The target is multiubiquitin from Bacteroidota: MKDFLIDFDGKQIKAIIVNEKNYFGNSPVSHEFSYSYQFIVNNKKFRSNSRDSDLNIGDSICVEYSKTYPNFNRVLTDN

The starting design is a 67-residue minibinder: SREKKYVIPIFIYIINILNDVVDALEEILEEEEEEDEETQEALEGLISILNAAKQDLKELVEEILEA

Predicted complex (target, then binder):
């Protein structure tokens, strides 16, 4: 459950919801999906599943990423 | 465990490769603009599968670090 790499050297950034669909793996129909968020670190794009089907392309959200390994990132919201 | 320090860098390297593969597939998807809804759907499905595998591998790395 814990994100040790992010907790060690996390940095906050704003990410944008992009047109990359992530379909639910357990659904027999591929109608349910959530979009990825995207951010740029050192001129390289990183994307991860937002896991929030209420987010739309172009929305901005806050994300936290590991400075050493930006592929390790998460949505920075504690709701 | 000291054995885990050799595996984690390898898995992180694989995660980085998967990220690059998804980027390449996104570029191919953009280039296939003319037609071919079946090709678009296949590429979108492949990207979704690779992203799920990338996430599973990230979770595995975190589990190894915890143990």
């Amino acid at each position: 459950m814990k994100d040790f790499l992010i907790d060690f050297d996390g940095k906050q950034i704003k990410a944008i919801i992009v047109n990359e669909k992530n379909y639910f793996g357990n659904s027999p129909v591929s109608h349910e999906f959530s979009y990825s968020y995207q951010f740029i670190v050192n001129n390289k794009k990183f994307r991860s599943n937002s896991r929030d089907s209420d987010l739309n392309i172009g929305d901005s959200i806050c994300v936290e990423y590991s400075k050493t390994y930006p592929n390790f990132n998460r949505v920075l919201t504690d709701n | 465990s000291r054995e885990k320090k050799y595996v984690i860098p390898i898995f992180i390297y694989i995660i980085n490769i998967l990220n690059d593969v998804v980027d390449a597939l996104e570029e191919i998807l953009e280039e296939e603009e003319e037609e071919d809804e079946e090709t678009q759907e296949a590429l979108e499905g492949l990207i979704s599968i690779l992203n799920a595998a990338k996430q599973d591998l990230k979770e595995l790395v975190e589990e190894i670090l915890e143990a």

The binder lays two helices across the target's strands and neighbouring loops. Its I12, I15, V61 and L65 meet a largely hydrophobic surface formed by target F4, L5, Y69 and F72. Polar binder residues face target E20, N22, N71 and the basic stretch containing K44, K45 and R47. All structures and binding effects here are computed, and only experiments could confirm them.

Each step is compared with the reference, the best design so far.

## Step 1: D23T

D23T is predicted to bind worse than the starting design and is dropped. On helix 1, D23 forms a salt bridge with target R47, whereas threonine only grazes target K45. Binder E26 takes over the bridge, apparently without making up the loss in this setting.

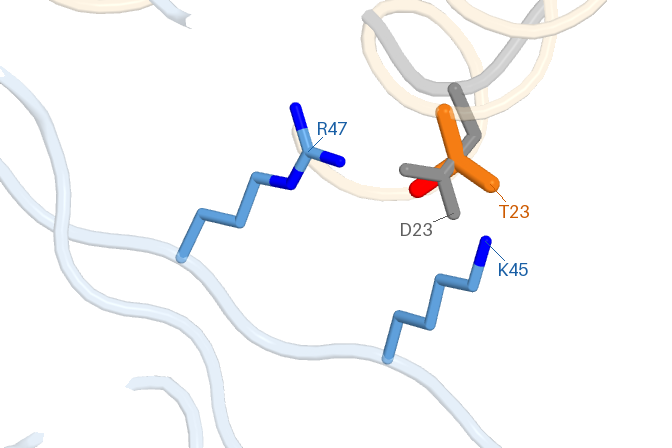
D23T beside target K45 and R47, with the old side chain gray, the new one orange and target residues blue. Only one of the repeated predictions is pictured each time, with dashes for its possible hydrogen bonds; some don't hold up in repeat predictions, and the text doesn't count them.

## Step 2: D20K+N51H

D20K+N51H is expected to reduce affinity sharply. In the reference, D20 pairs with target K44, and N51 on helix 2 hydrogen-bonds to target E20 and N22. The variant cannot be placed reliably. Lysine could repel target K44, but either substitution may be responsible.

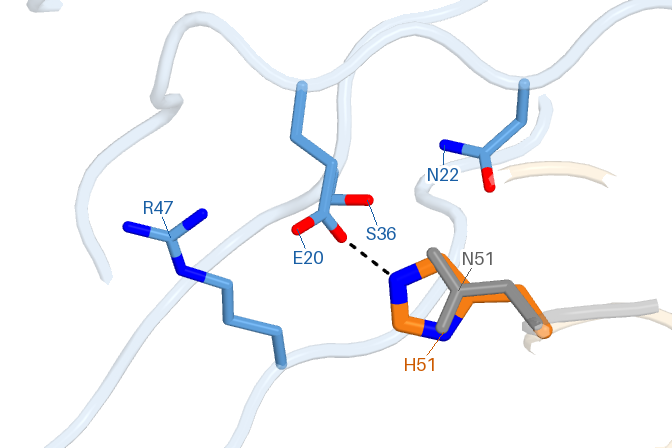
N51H with target E20, N22, S36 and R47.

## Step 3: K58L

With K58L, the design is predicted to bind far worse. This helix 2 lysine rests against target F72 while hydrogen-bonding to target S48 and the backbone of target N71. Leucine keeps hydrocarbon bulk but cannot make those bonds, which may explain why no dependable binding arrangement emerges.

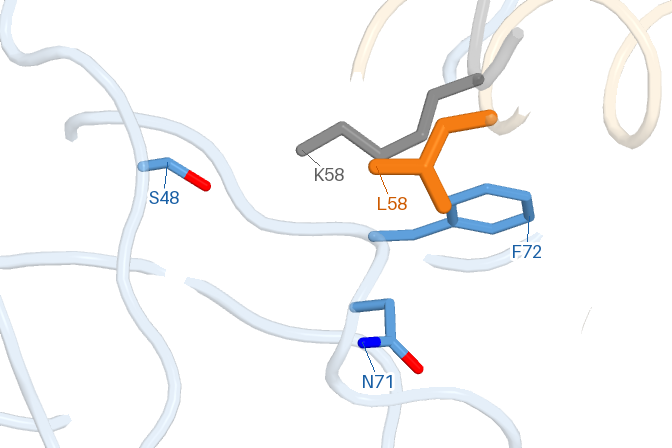
K58L with target S48, N71 and F72.

## Step 4: N19T+E62M

N19T+E62M leaves predicted affinity about the same, so the reference stands. Binder position 19 trades a hydrogen bond to the target's K45 backbone for one to its N71. Methionine at 62 removes a negative charge near target D3 but gives up bonds to the target's F4 and L5 backbone. Binder N51 also loses its bond to target N22. Gains and losses may cancel.

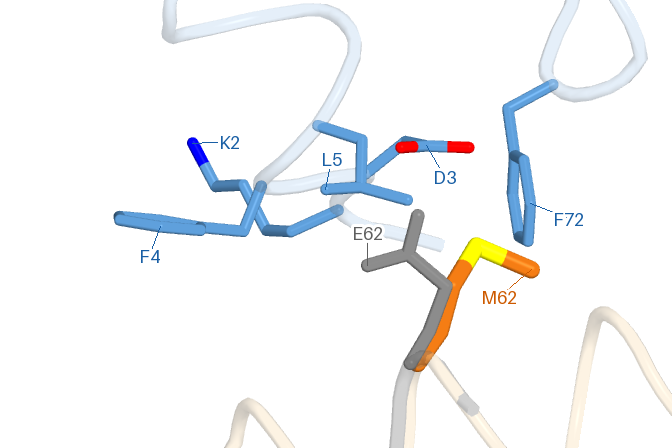
E62M with target K2, D3, F4, L5 and F72.

## Step 5: S48Y+K58L

S48Y+K58L is predicted to bind much worse. It replaces both the lysine examined in step 3 and a helix 2 serine bonded to the target's Y23 backbone, leaving the binder's placement uncertain. Because K58L is so damaging alone, this says little about tyrosine.

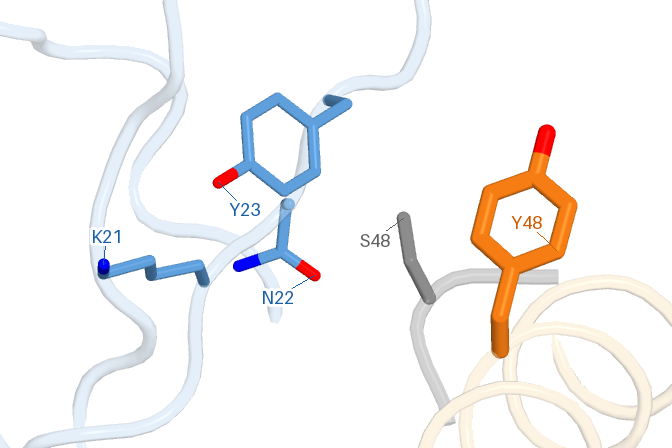
Binder S48Y with target K21, N22 and Y23.

## Step 6: I8V+G45H

I8V+G45H is expected to enhance affinity and becomes the reference. On helix 2, histidine reaches target Y23 and P28, where glycine offers no side chain, although binder N51 loses its bond to target N22. Position 8 makes no lasting contact either way. The added ring packing is the likelier cause, but neither substitution is tested alone.

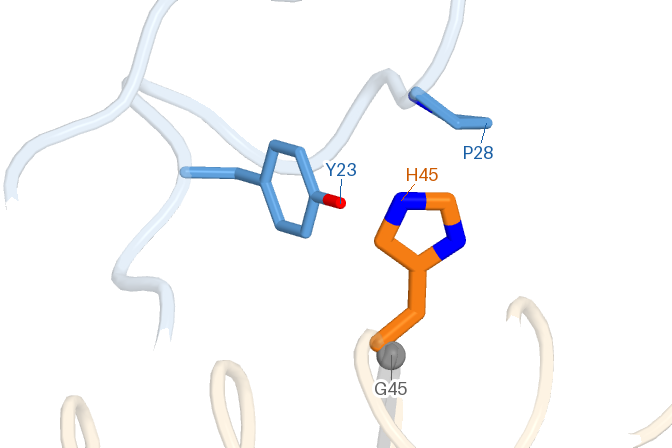
G45H with target Y23 and P28.

## Step 7: D23E+E59N+E66Y

Together, D23E+E59N+E66Y are expected to reduce affinity greatly. In the reference, D23 and E59 form salt bridges with target R47 and R51 respectively, and E66 lies against target K2. Lengthening one acid and neutralizing another could disturb those bridges, but the variant's geometry is too uncertain to tell.

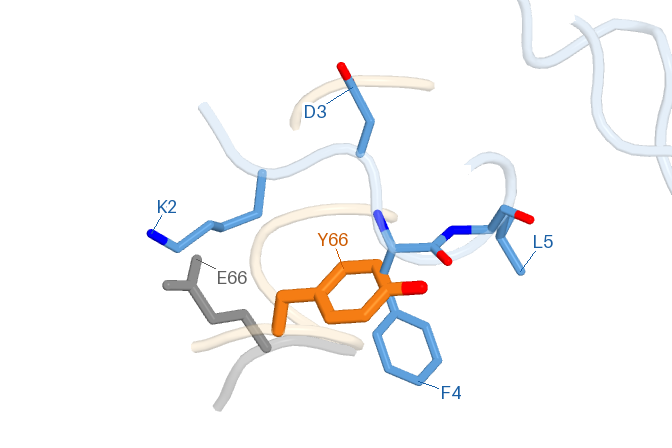
E66Y, with the variant laid onto the earlier design's pose, beside target K2, D3, F4 and L5.

## Step 8: L65H

The L65H variant is predicted to bind far worse. Near the end of helix 2, leucine nestles against target F4 and L5, while histidine retains only the F4 contact. A polar ring probably suits this hydrophobic patch poorly.

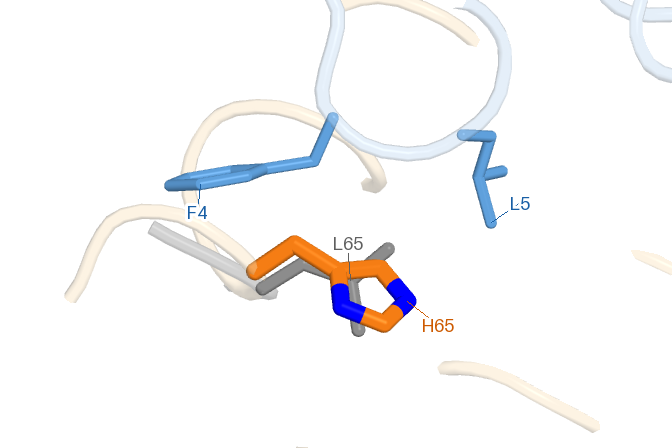
L65H with target F4 and L5.

## Step 9: Q55D

Q55D is predicted to bind better and is carried forward. The helix 2 glutamine scarcely reaches target R51, but aspartate forms a salt bridge with it. Binder E59 loses its own bridge to that arginine, and E62 gains contact with target K2. Position 55 thus seems the better place from which to pair with this charge.

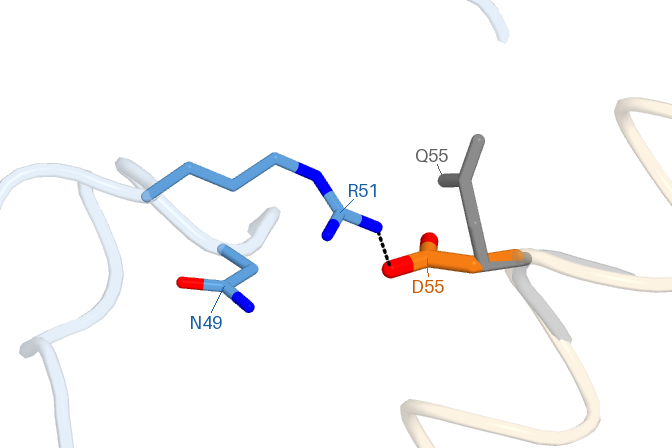
Q55D with target N49 and R51.

## Step 10: L29R

Expected affinity is essentially unchanged by L29R, which is not kept. The helix 1 leucine has no persistent partner, while arginine hydrogen-bonds to the backbone of target N19. Meanwhile, target Y23 gains a bond from binder E44 and loses packing from binder S48. Extra hydrogen bonds need not bring a net benefit.

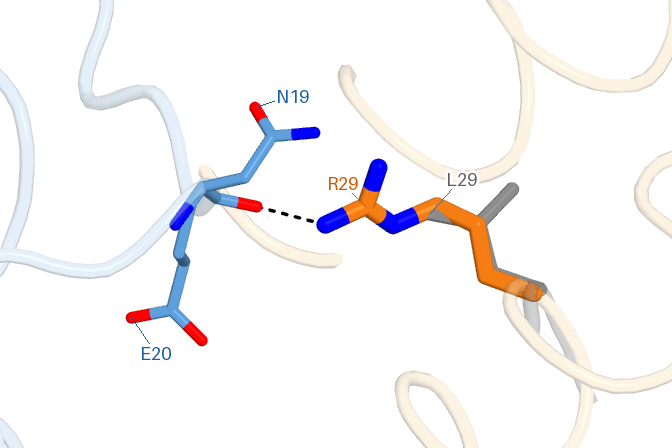
L29R with target N19 and E20.

## Step 11: K4D+N16D+E37D

K4D+N16D+E37D is predicted to bind about as well as the reference, which stays. Binder positions 4 and 37 have no regular target contact before or after. At 16, aspartate preserves asparagine's hydrogen bond to target N71, consistent with the neutral result.

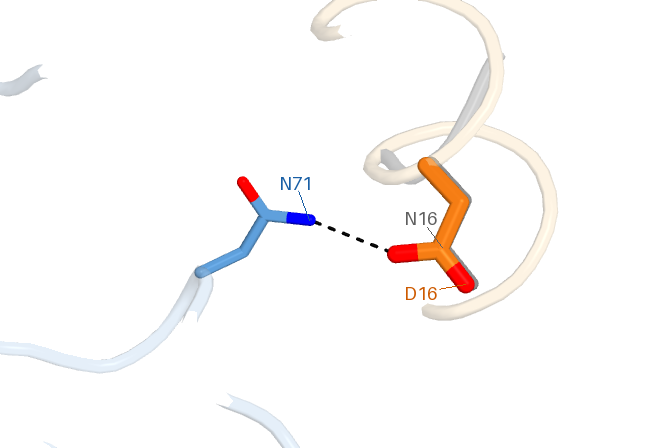
N16D with target N71.

## Step 12: E44I+I47R+S48L

E44I+I47R+S48L, all on helix 2, is expected to reduce affinity. Leucine at 48 touches target Y23 and P28 but forfeits serine's bond to the Y23 backbone. Position 47 still leans on target E20, while binder E26 no longer does, and position 44 loses its faint contacts. The missing hydrogen bond is a plausible cause, though not an isolated one.

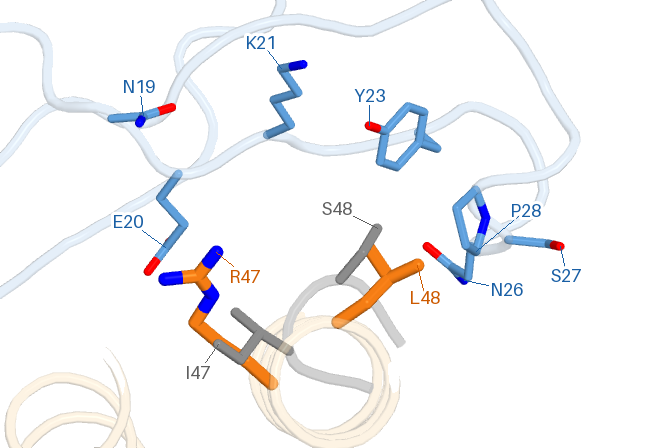
Binder S48L and I47R with target N19, E20, K21, Y23, N26, S27 and P28.

## Step 13: S48R+E62L+L65I

The combination S48R+E62L+L65I is predicted to bind much worse. Hydrogen bonds from positions 48 and 62 to the target backbone disappear. Leucine at 62 keeps only target F72, and isoleucine at 65 only target L5. Binder I15 and N19 on the other helix lose contacts too, suggesting a broadly disturbed fit.

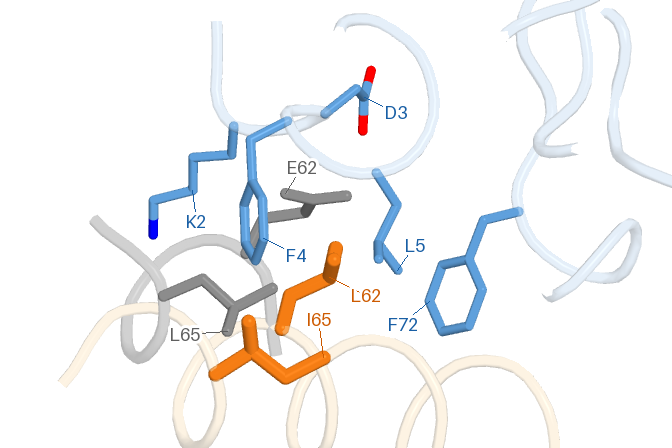
E62L and L65I with target K2, D3, F4, L5 and F72.

## Step 14: D20W

D20W is expected to reduce affinity. The salt bridge to target K44 vanishes, and tryptophan finds no stable partner. Binder N19 also shifts its hydrogen bond from the target's K45 backbone to its N71. Complementary charge appears more useful here than bulk, in keeping with step 2.

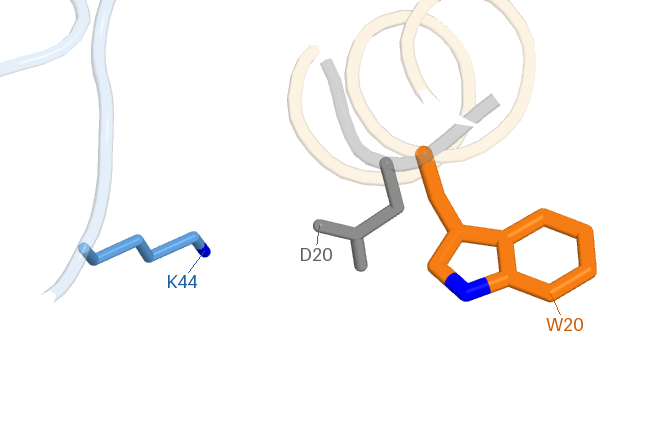
D20W with target K44.

## Step 15: V22D+I47K

With V22D+I47K, the design is predicted to bind far worse. Aspartate replaces a marginally contacting valine and bridges to target R47, but sits near target E20. Lysine keeps isoleucine's contact with target E20 and adds a salt bridge, but approaches target R47. Each new attraction comes with a repulsion, which, alongside packing lost by binder N19 and E26, may explain the result.

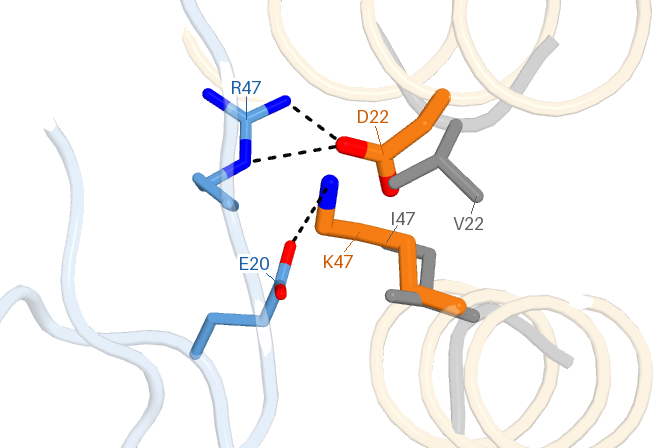
I47K and V22D with target E20 and R47.

## Step 16: N16D+D23T+E26S

N16D+D23T+E26S is expected to enhance affinity and becomes the reference. Serine at 26 replaces a like-charge encounter with target E20 by a hydrogen bond. D16 keeps its bond to target N71 and adds a salt bridge to target K44, while T23 trades its bridge for packing against target K45 and R47. Binder N19 gains contacts with target F46 and the R47 backbone, and binder E27 pairs with target K45.

D23T is unfavorable alone and N16D appears in a neutral combination, so their effects seem to depend on their neighbours.

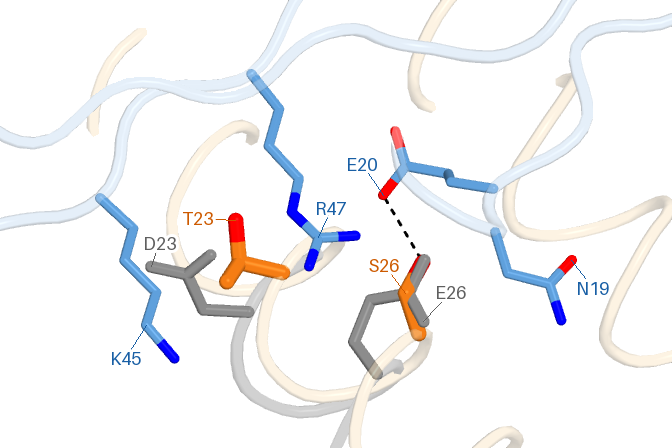
E26S and D23T with target N19, E20, K45 and R47.

## Step 17: P9L+L29R+E44A

No appreciable affinity change is predicted for P9L+L29R+E44A, and it is set aside. The new leucine and arginine merely brush target Y69 and N19 respectively. Alanine gives up E44's salt bridge to target K21 and hydrogen bond to target Y23, so these contacts may be dispensable or offset elsewhere.

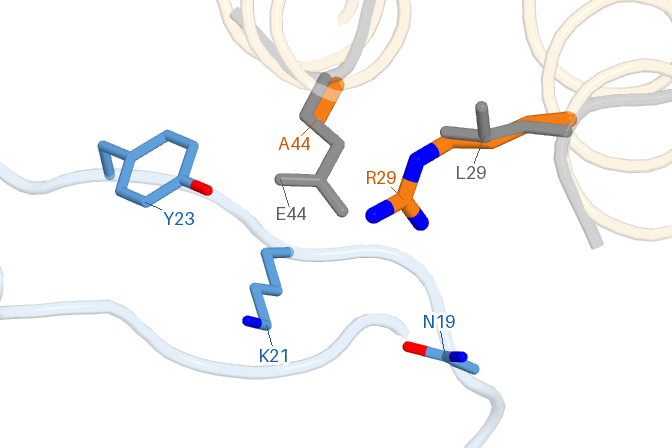
E44A and L29R with target N19, K21 and Y23.

## Step 18: E66A

E66A is predicted to bind much like the reference and is not adopted. Alanine still touches target F4, suggesting that this end of helix 2 does not need the acid. Elsewhere, binder E27 gains a salt bridge to target R47 without evident benefit.

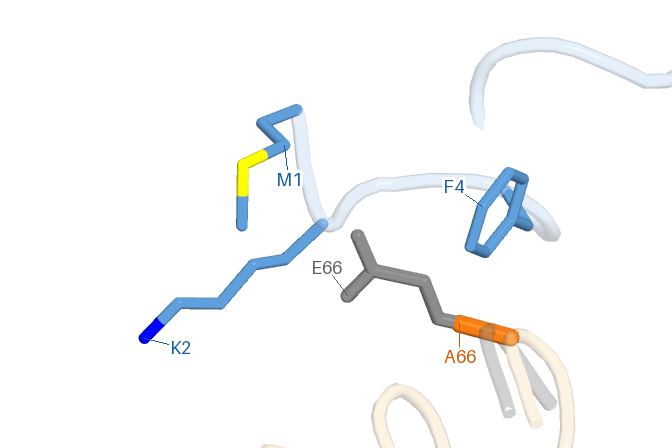
E66A with target M1, K2 and F4.

## Step 19: S26E

The reversion S26E is expected to reduce affinity, so serine stays. Glutamate bridges to target R47 but again puts negative charge beside target E20, in place of a hydrogen bond. Binder N19 and T23 also lose some contacts gained in step 16. This single substitution supports a contribution from serine to that earlier improvement.

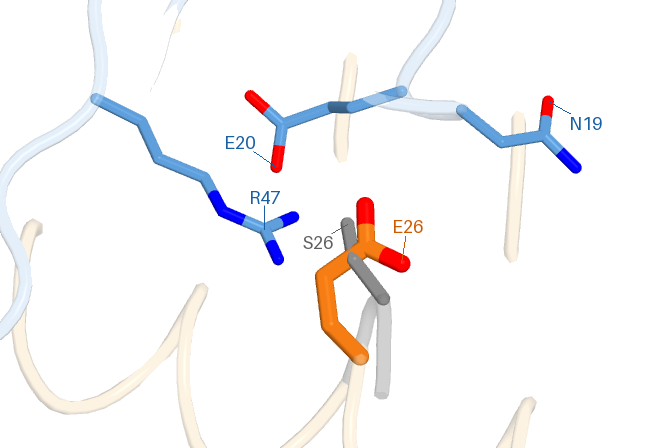
S26E with target N19, E20 and R47.

## The resulting design

The best design carries I8V+N16D+D23T+E26S+G45H+Q55D. It is predicted to bind far better than the start, with a confidently modelled interface.

Its sequence is: SREKKYVVPIFIYIIDILNDVVTALSEILEEEEEEDEETQEALEHLISILNAAKDDLKELVEEILEA

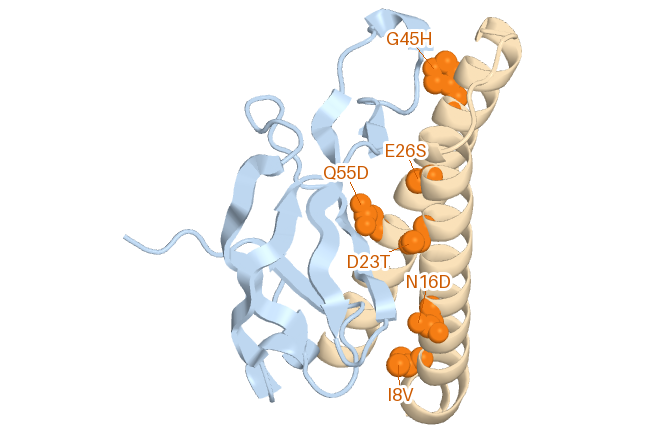
The final complex, with the target pale blue, the binder pale orange and side chains that differ from the start as orange spheres.

## What this target wants

The predictions favor a hydrophobic base with carefully placed polar groups. Binder I12, I15 and V61, never varied here, cover target F72 and its neighbours, while leucine suits position 65 beside target L5. Lysine at 58 supplies both packing and hydrogen bonds. Binder N19, S48, K54 and E62 bond to the target backbone, and histidine at 45 probably helps by reaching target P28.

Acids are favored at binder 20 and 55, facing target K44 and R51, and possibly at 16. Near the oppositely charged target E20 and R47, the models prefer neutral side chains: serine at 26, accompanied by threonine at 23, with valine at 22 and isoleucine at 47 retained.

The predictions argue against leucine at 58, histidine at 65, tryptophan at 20, and salt bridges that also bring like charges together.